# Editing a nanobody against a STAS-like domain

The target is a STAS-like domain-containing protein from Cyclobacteriaceae.

Target sequence: MRKDIEKALELEAFVTFDFSGVEFISHSFADECFGKLLLSMKIEELKRKTTFKDANTLVKRTIAFALKERLLQLETA

Starting nanobody, numbered sequentially along the chain: QVQLVETGGGLVQPGGSLKLSCAASGSSFRFEVMGWYRQAPGKQRELVATMSTSGNTLSEDSVKGRFTISRDNAKNTVYLQMNSLKPEDTAVYYCNALIIGDRIEDYWGQGTQVTVSS

A model of the two together, with the target as the first chain:
């Protein structure tokens, strides 16, 4: 999953993540799909190349927290 | 337009305490994650502590036990209670808020200076 996302972003593709009908995601899923992307690209690149569709507040919160967790890890080496 | 405004910085003696506040204005939307970064002279900006709207927190190891993050979701405001301050805590402290709307977006305050010196 994450490797497919990384390949799409390397091709300069604009990636839309569709969460229609998704009520919840685990922290592990959010980290695997989104947090770990920060190990191979800057947050600014991720911001520029991605959008989210139909993500509810809980899903958005889980993703945002996973991103911040990885940013903390990378900045405190 | 969203604006983050920090208050509470200042000069304090080692061992002292300060409480920082950051209020978001210009939107009734609650940010998914709000928190604090700091930047000391000659260093990179680093994440200090964050809190989600559900109360989940992350903090840097060097401030655990000394700094406490809290928030008032009704006021869209985040606080950083800083106790047992040390000279190495001297930095400009920036409020940061992250939202995921259609895209990942983050917002920054102008920063407030915290100086710990005898």
């Amino acid at each position: 999953m994450r490797k497919d996302i990384e390949k799409a972003l390397e091709l300069e593709a604009f990636v839309t993540f569709d969460f229609s009908g998704v009520e919840f995601i685990s922290h592990s899923f959010a980290d695997e799909c989104f947090g770990k992307l920060l190990l191979s690209m800057k947050i600014e690149e991720l911001k520029r190349k991605t959008t989210f569709k139909d993500a509810n507040t809980l899903v958005k919160r889980t993703i945002a927290f996973a991103l911040k967790e990885r940013l903390l890890q990378l900045e405190t080496a | 337009q969203v604006q983050l405004v920090e208050t509470g910085g200042g000069l304090v003696q080692p061992g002292g305490s300060l409480k920082l506040s950051c209020a978001a204005s210009g939107s009734s939307f609650r940010f998914e994650v709000m928190g604090w970064y700091r930047q000391a002279p000659g260093k990179q900006r680093e994440l200090v502590a964050t809190m989600s709207t559900s109360g989940n927190t992350l903090s840097e190891d060097s401030v655990k036990g000394r700094f406490t993050i809290s928030r008032d979701n009704a006021k869209n405001t985040v606080y950083l209670q800083m106790n047992s301050l040390k000279p190495e805590d001297t930095a400009v402290y920036y409020c940061n808020a992250l939202i995921i709307g259609d895209r990942i977006e983050d917002y920054w305050g102008q920063g407030t200076q915290v100086t710990v010196s005898s």

All structures and binding outcomes here are computational predictions, and none has been measured.

## Step 1: positions 58, 96 and 106

The edits are L to V at position 58, N to T at 96 and D to Y at 106, and computed binding drops sharply. In the starting nanobody, L58 in CDR2 rests on target F65 and E69, while in CDR3, N96 hydrogen-bonds to target K68 and D106 forms a salt bridge with target K47. The variant cannot be placed reliably, and no single edit can be blamed.

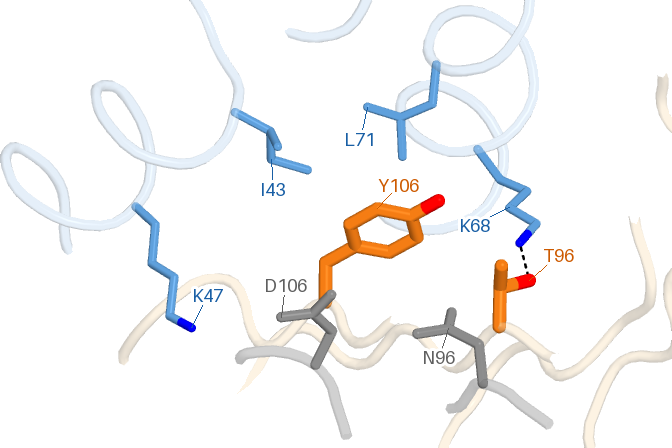
D106Y and N96T near target I43, K47, K68 and L71, with old side chains gray, new ones orange and target residues blue. These views use one predicted model apiece and draw its polar contacts as dashes; the text counts only contacts that most of the models share.

## Step 2: position 52

S to Q at position 52, in CDR2, ranks worse. Glutamine keeps serine's contact with target F65, reaches target R61 and hydrogen-bonds to its backbone. These added contacts do not explain the decline.

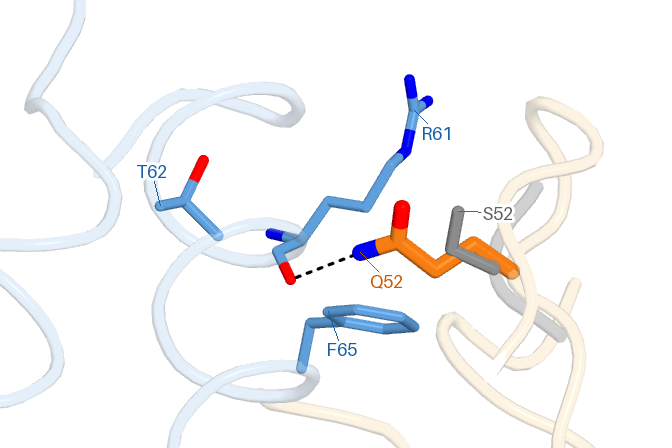
S52Q with target R61, T62 and F65.

## Step 3: position 100

I to V at position 100, in CDR3, comes out far behind in the prediction. Isoleucine nestles among target F52, K60, I63 and A64, and its backbone hydrogen-bonds to K60. Valine is just one carbon smaller, yet its binding mode is uncertain, suggesting that this largely hydrophobic site needs the longer reach.

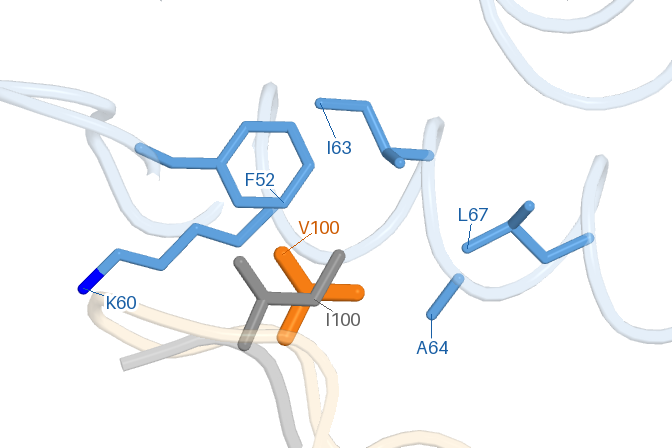
I100V with target F52, K60, I63, A64 and L67.

## Step 4: positions 100, 101 and 106

Combining I to V at position 100, G to F at 101 and D to F at 106 gives a much poorer predicted binder. The original G101 only grazes target F52 and K60, and phenylalanine at 106 cannot keep the salt bridge to target K47. No dependable complex emerges, but valine alone already did that, so we learn little about the phenylalanines.

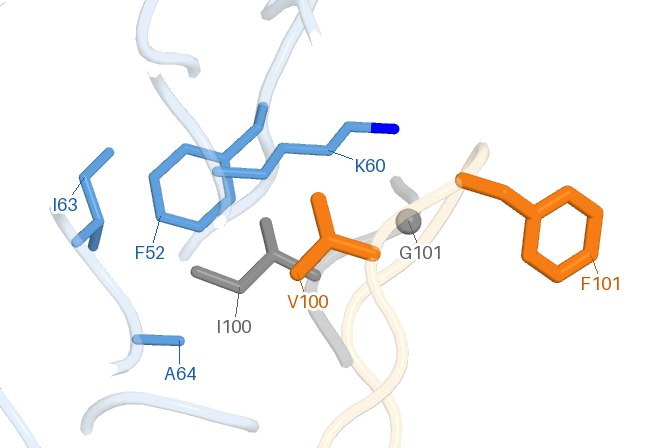
I100V and G101F, laid onto the earlier pose, with target F52, K60, I63 and A64.

## Step 5: position 98

With L to K at position 98, in CDR3, computed binding goes down steeply. Leucine lies against target A64 and K68. The variant has no trustworthy placement, plausibly because it brings a positive charge into a nonpolar contact beside the target's own lysine.

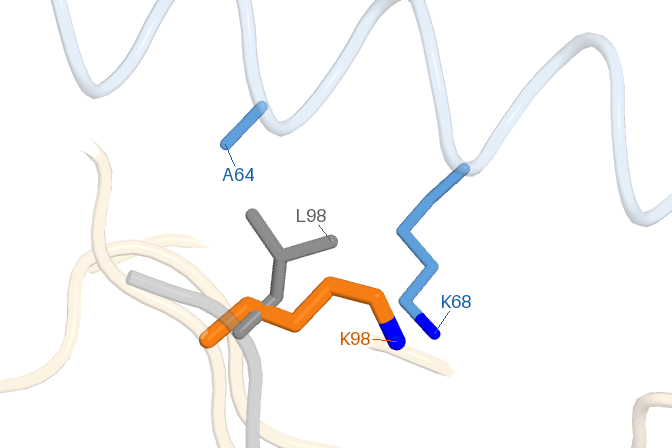
L98K, laid onto the earlier pose, with target A64 and K68.

## Step 6: position 103

R to Y at position 103, in CDR3, is expected to make a far weaker binder. Arginine lies along target F14 and the strand residue T51. With tyrosine the docking becomes uncertain, and perhaps a rigid ring cannot follow the same path as a long, flexible chain.

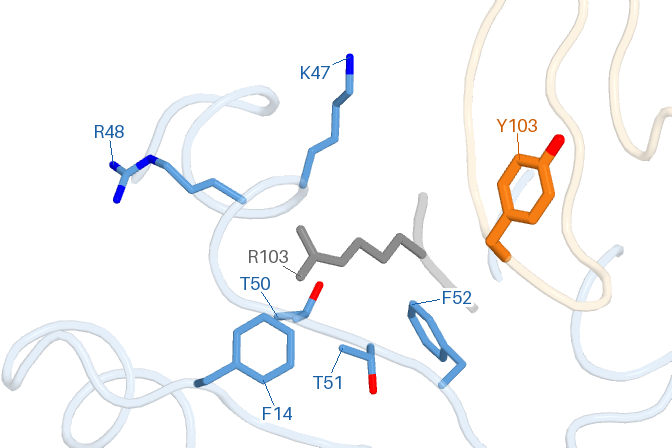
R103Y, laid onto the earlier pose, with target F14, K47, R48 and T50 to F52.

## Step 7: position 59

S to Q at position 59, in CDR2, leaves the prediction about level. Both residues merely brush target L72, as suits a peripheral position. The starting sequence remains the working design.

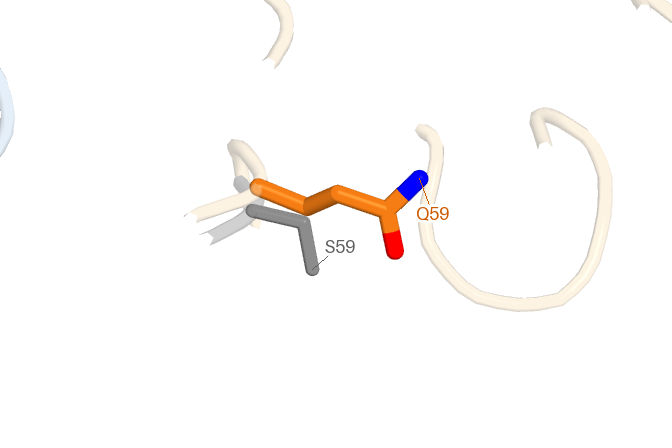
S59Q, with no target residue close enough to be drawn.

## Step 8: position 99

I to G at position 99, in CDR3, comes out ahead in the prediction and joins the working design. Isoleucine has no consistent target contact, and glycine only skims target A64. The larger changes are elsewhere: binder I104 and D106 now meet target I43, while binder V33, L47 and T53 lose interactions with target A64, E75 and R61, respectively. Glycine's backbone freedom may let CDR3 settle more comfortably.

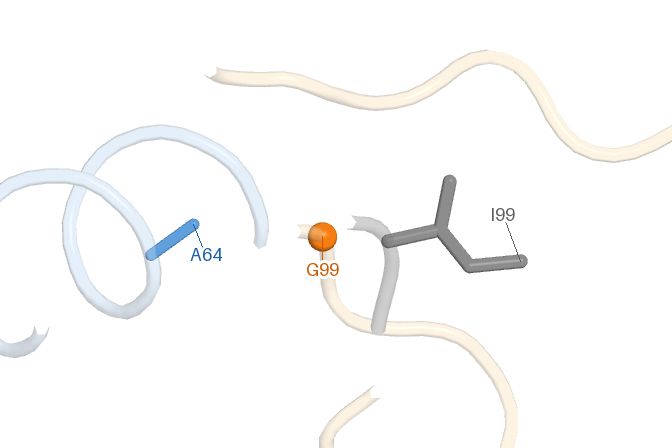
I99G with target A64.

## Step 9: position 32

E to M at position 32, in CDR1, yields a poorer predicted binder. Glutamate sits against target R61 and A64, whereas methionine makes no lasting contact, and binder I104 and D106 come away from target I43. A negative charge probably suits the neighbourhood of that arginine.

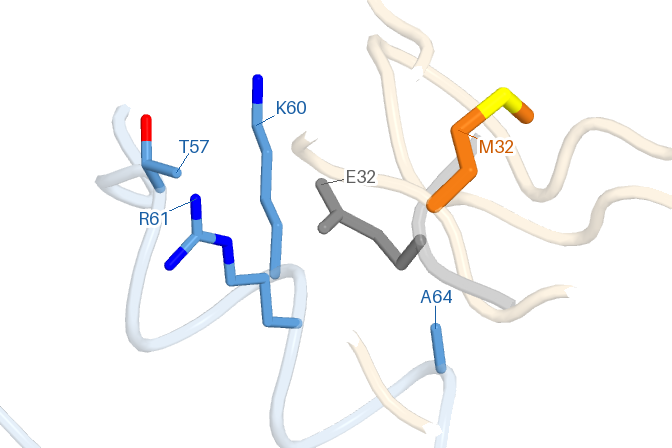
E32M with target T57, K60, R61 and A64.

## Step 10: positions 96, 104 and 106

N to H at position 96, I to P at 104 and D to E at 106 together rank far worse. Binder N96 bonds to target K68, D106 touches target I43, and I104 fills a broad patch formed by target I43, L46, K47, F52 and L67. Proline would fill it poorly and constrain the loop, but the edits are not separated and the variant's pose is unreliable.

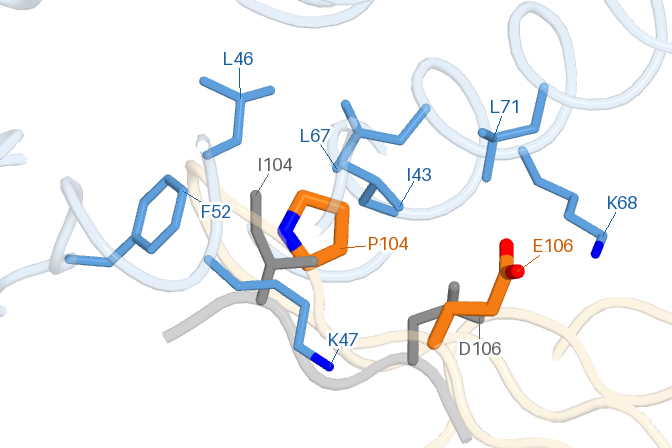
I104P and D106E, laid onto the earlier pose, with target I43, L46, K47, F52 and L67.

## Step 11: position 33

V to F at position 33, in CDR1, raises computed binding and is carried forward. Both side chains meet target F65 and K68, but the ring presumably covers more of that phenylalanine and of the lysine's hydrocarbon stem. Elsewhere, binder T50 and L98 gain contact with target K68, L98 leaves target A64, and binder R103 hydrogen-bonds to the backbone of target T50.

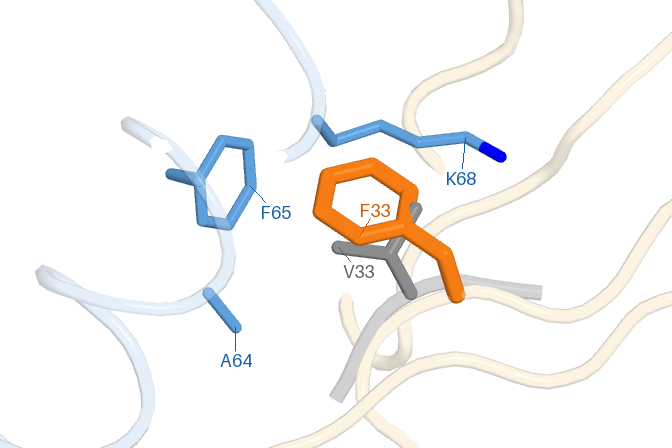
V33F with target A64, F65 and K68.

## Step 12: positions 33, 96 and 102

F to L at position 33, N to S at 96 and D to P at 102 fall far behind in the prediction. Leucine keeps target F65 but trades K68 for A64. Serine still bonds to target K68, and proline preserves the main-chain hydrogen bond with target F52. However, binder E32 loses its salt bridge to target R61, and framework Y37 loses its hydrogen bond to target E75. The cost may lie in these indirect shifts.

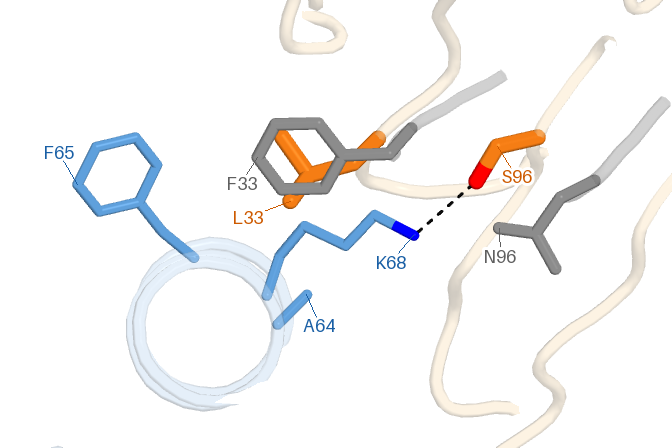
F33L and N96S with target A64, F65 and K68.

## Step 13: position 100

I to L at position 100 ranks about the same and is not kept. Leucine holds target F52, K60 and I63, giving up A64. Set beside valine, this suggests that hydrophobic bulk matters more here than the exact branching.

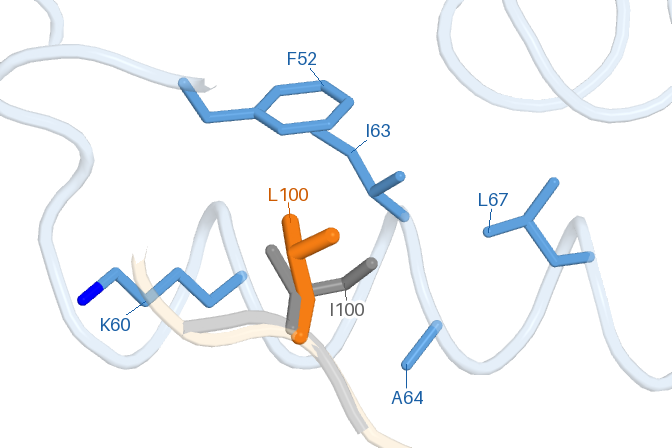
I100L with target F52, K60, I63, A64 and L67.

## Step 14: position 100

After I to E at position 100, the nanobody is expected to be a much weaker binder. The model finds no convincing way to seat it. Although target K60 is nearby, burying a carboxylate against target F52 and I63 probably costs more than any charge pairing returns.

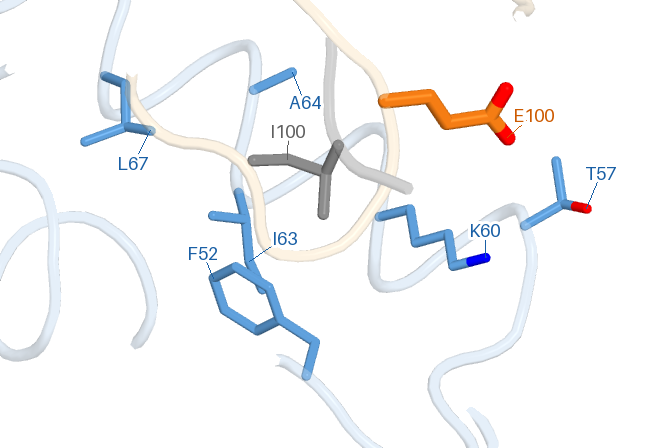
I100E, laid onto the earlier pose, with target F52, K60, I63 and A64.

## Step 15: positions 32, 53 and 102

E to Y at position 32, T to D at 53 and D to F at 102 send computed binding far down. Tyrosine cannot keep E32's salt bridge to target R61, a residue that binder T53 only grazes, and binder D102 pairs with target F52 through its backbone. Losing the bridge could matter, but without a credible pose the cause stays open.

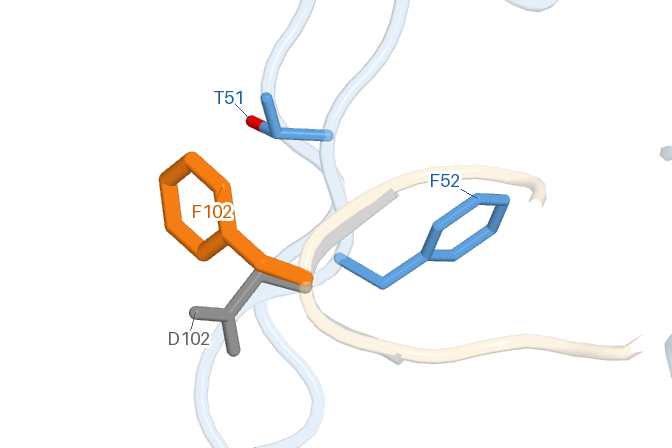
D102F with target T51 and F52.

## Step 16: position 103

R to M at position 103 ranks worse. In the working design, arginine touches target F14 and hydrogen-bonds to the backbone of target K47, R48 and T50. Methionine only leans on K47, and binder D106 loses its backbone hydrogen bond to that residue. Length alone seems insufficient without arginine's hydrogen-bond donors.

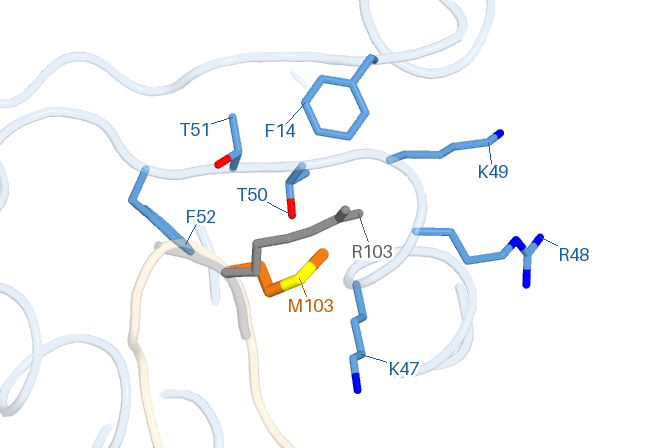
R103M with target F14 and K47 through F52.

## Step 17: positions 98, 100 and 101

L to F at position 98, I to L at 100 and G to S at 101 make a better predicted binder, and all three enter the working design. Where L98 meets only target K68, phenylalanine spans target I43, A64, L67, K68 and L71, a mostly nonpolar helical surface. L100 keeps target F52, K60 and I63, and S101 stays marginal, like the glycine before it. Since L100 alone was neutral, F98 is the likeliest contributor, though it is never tested by itself.

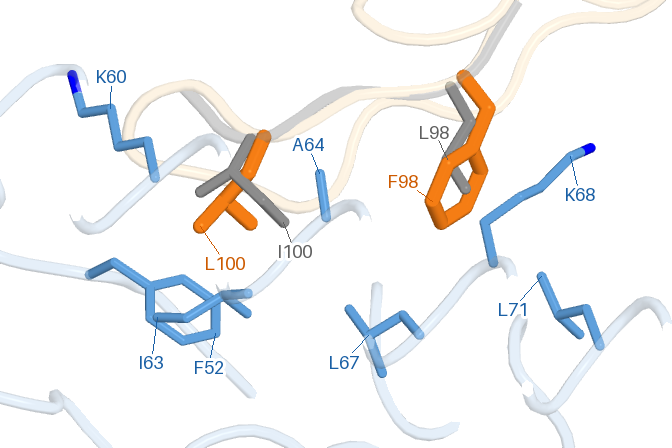
I100L and L98F with target F52, K60, I63, A64, L67, K68 and L71.

## Step 18: positions 33, 52 and 103

F to P at position 33, S to A at 52 and R to Q at 103 come out well behind, a large predicted loss. Proline keeps target K68 but loses F65, which alanine now contacts more closely than serine did. Glutamine only skirts target T50 to F52, without arginine's bonds to the target backbone, and binder E32 loses its salt bridge to target R61. The losses at 33 and 103 fit earlier steps, but their shares are unknown.

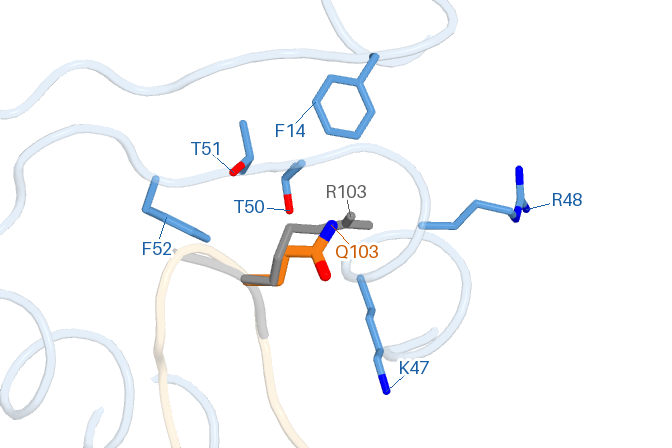
R103Q with target F14, K47, R48 and T50 to F52.

## The best design and what the target wants

The best design comes from step 17 and carries F33, F98, G99, L100 and S101. It ranks far better than the start, with a confidently predicted interface.

Final sequence: QVQLVETGGGLVQPGGSLKLSCAASGSSFRFEFMGWYRQAPGKQRELVATMSTSGNTLSEDSVKGRFTISRDNAKNTVYLQMNSLKPEDTAVYYCNAFGLSDRIEDYWGQGTQVTVSS

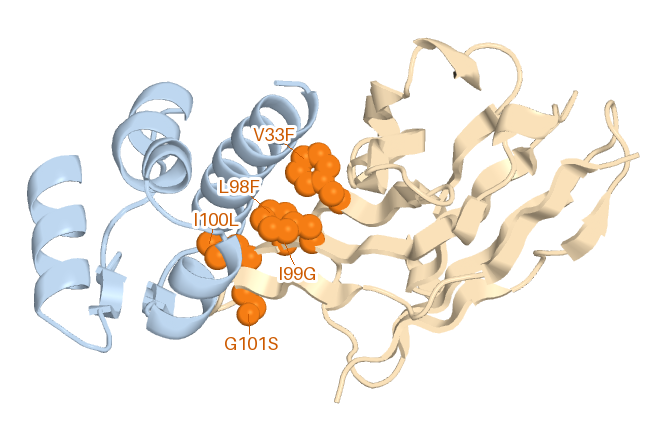
The final complex, with the target pale blue, the binder pale orange and side chains that differ from the start as orange spheres.

The predictions favor substantial hydrophobic side chains against the target's helices: phenylalanine at binder position 33 for target F65 and K68, probably phenylalanine at 98 for the surface around target L67 and L71, and isoleucine or leucine at 100 for target F52 and I63. Binder I104 covers the patch around target I43 and L46, and glycine at 99 may help the loop fit.

Around this core, they favor binder E32 facing target R61 and binder R103 bonding to the target backbone at K47 and T50. Binder Y37 and N96 also hydrogen-bond to target K68, and the backbone of binder D102 pairs with target F52, although none of these is tested alone.

They argue against lysine at binder position 98, valine or glutamate at 100, glutamine at 52, methionine at 32, and tyrosine or methionine at 103.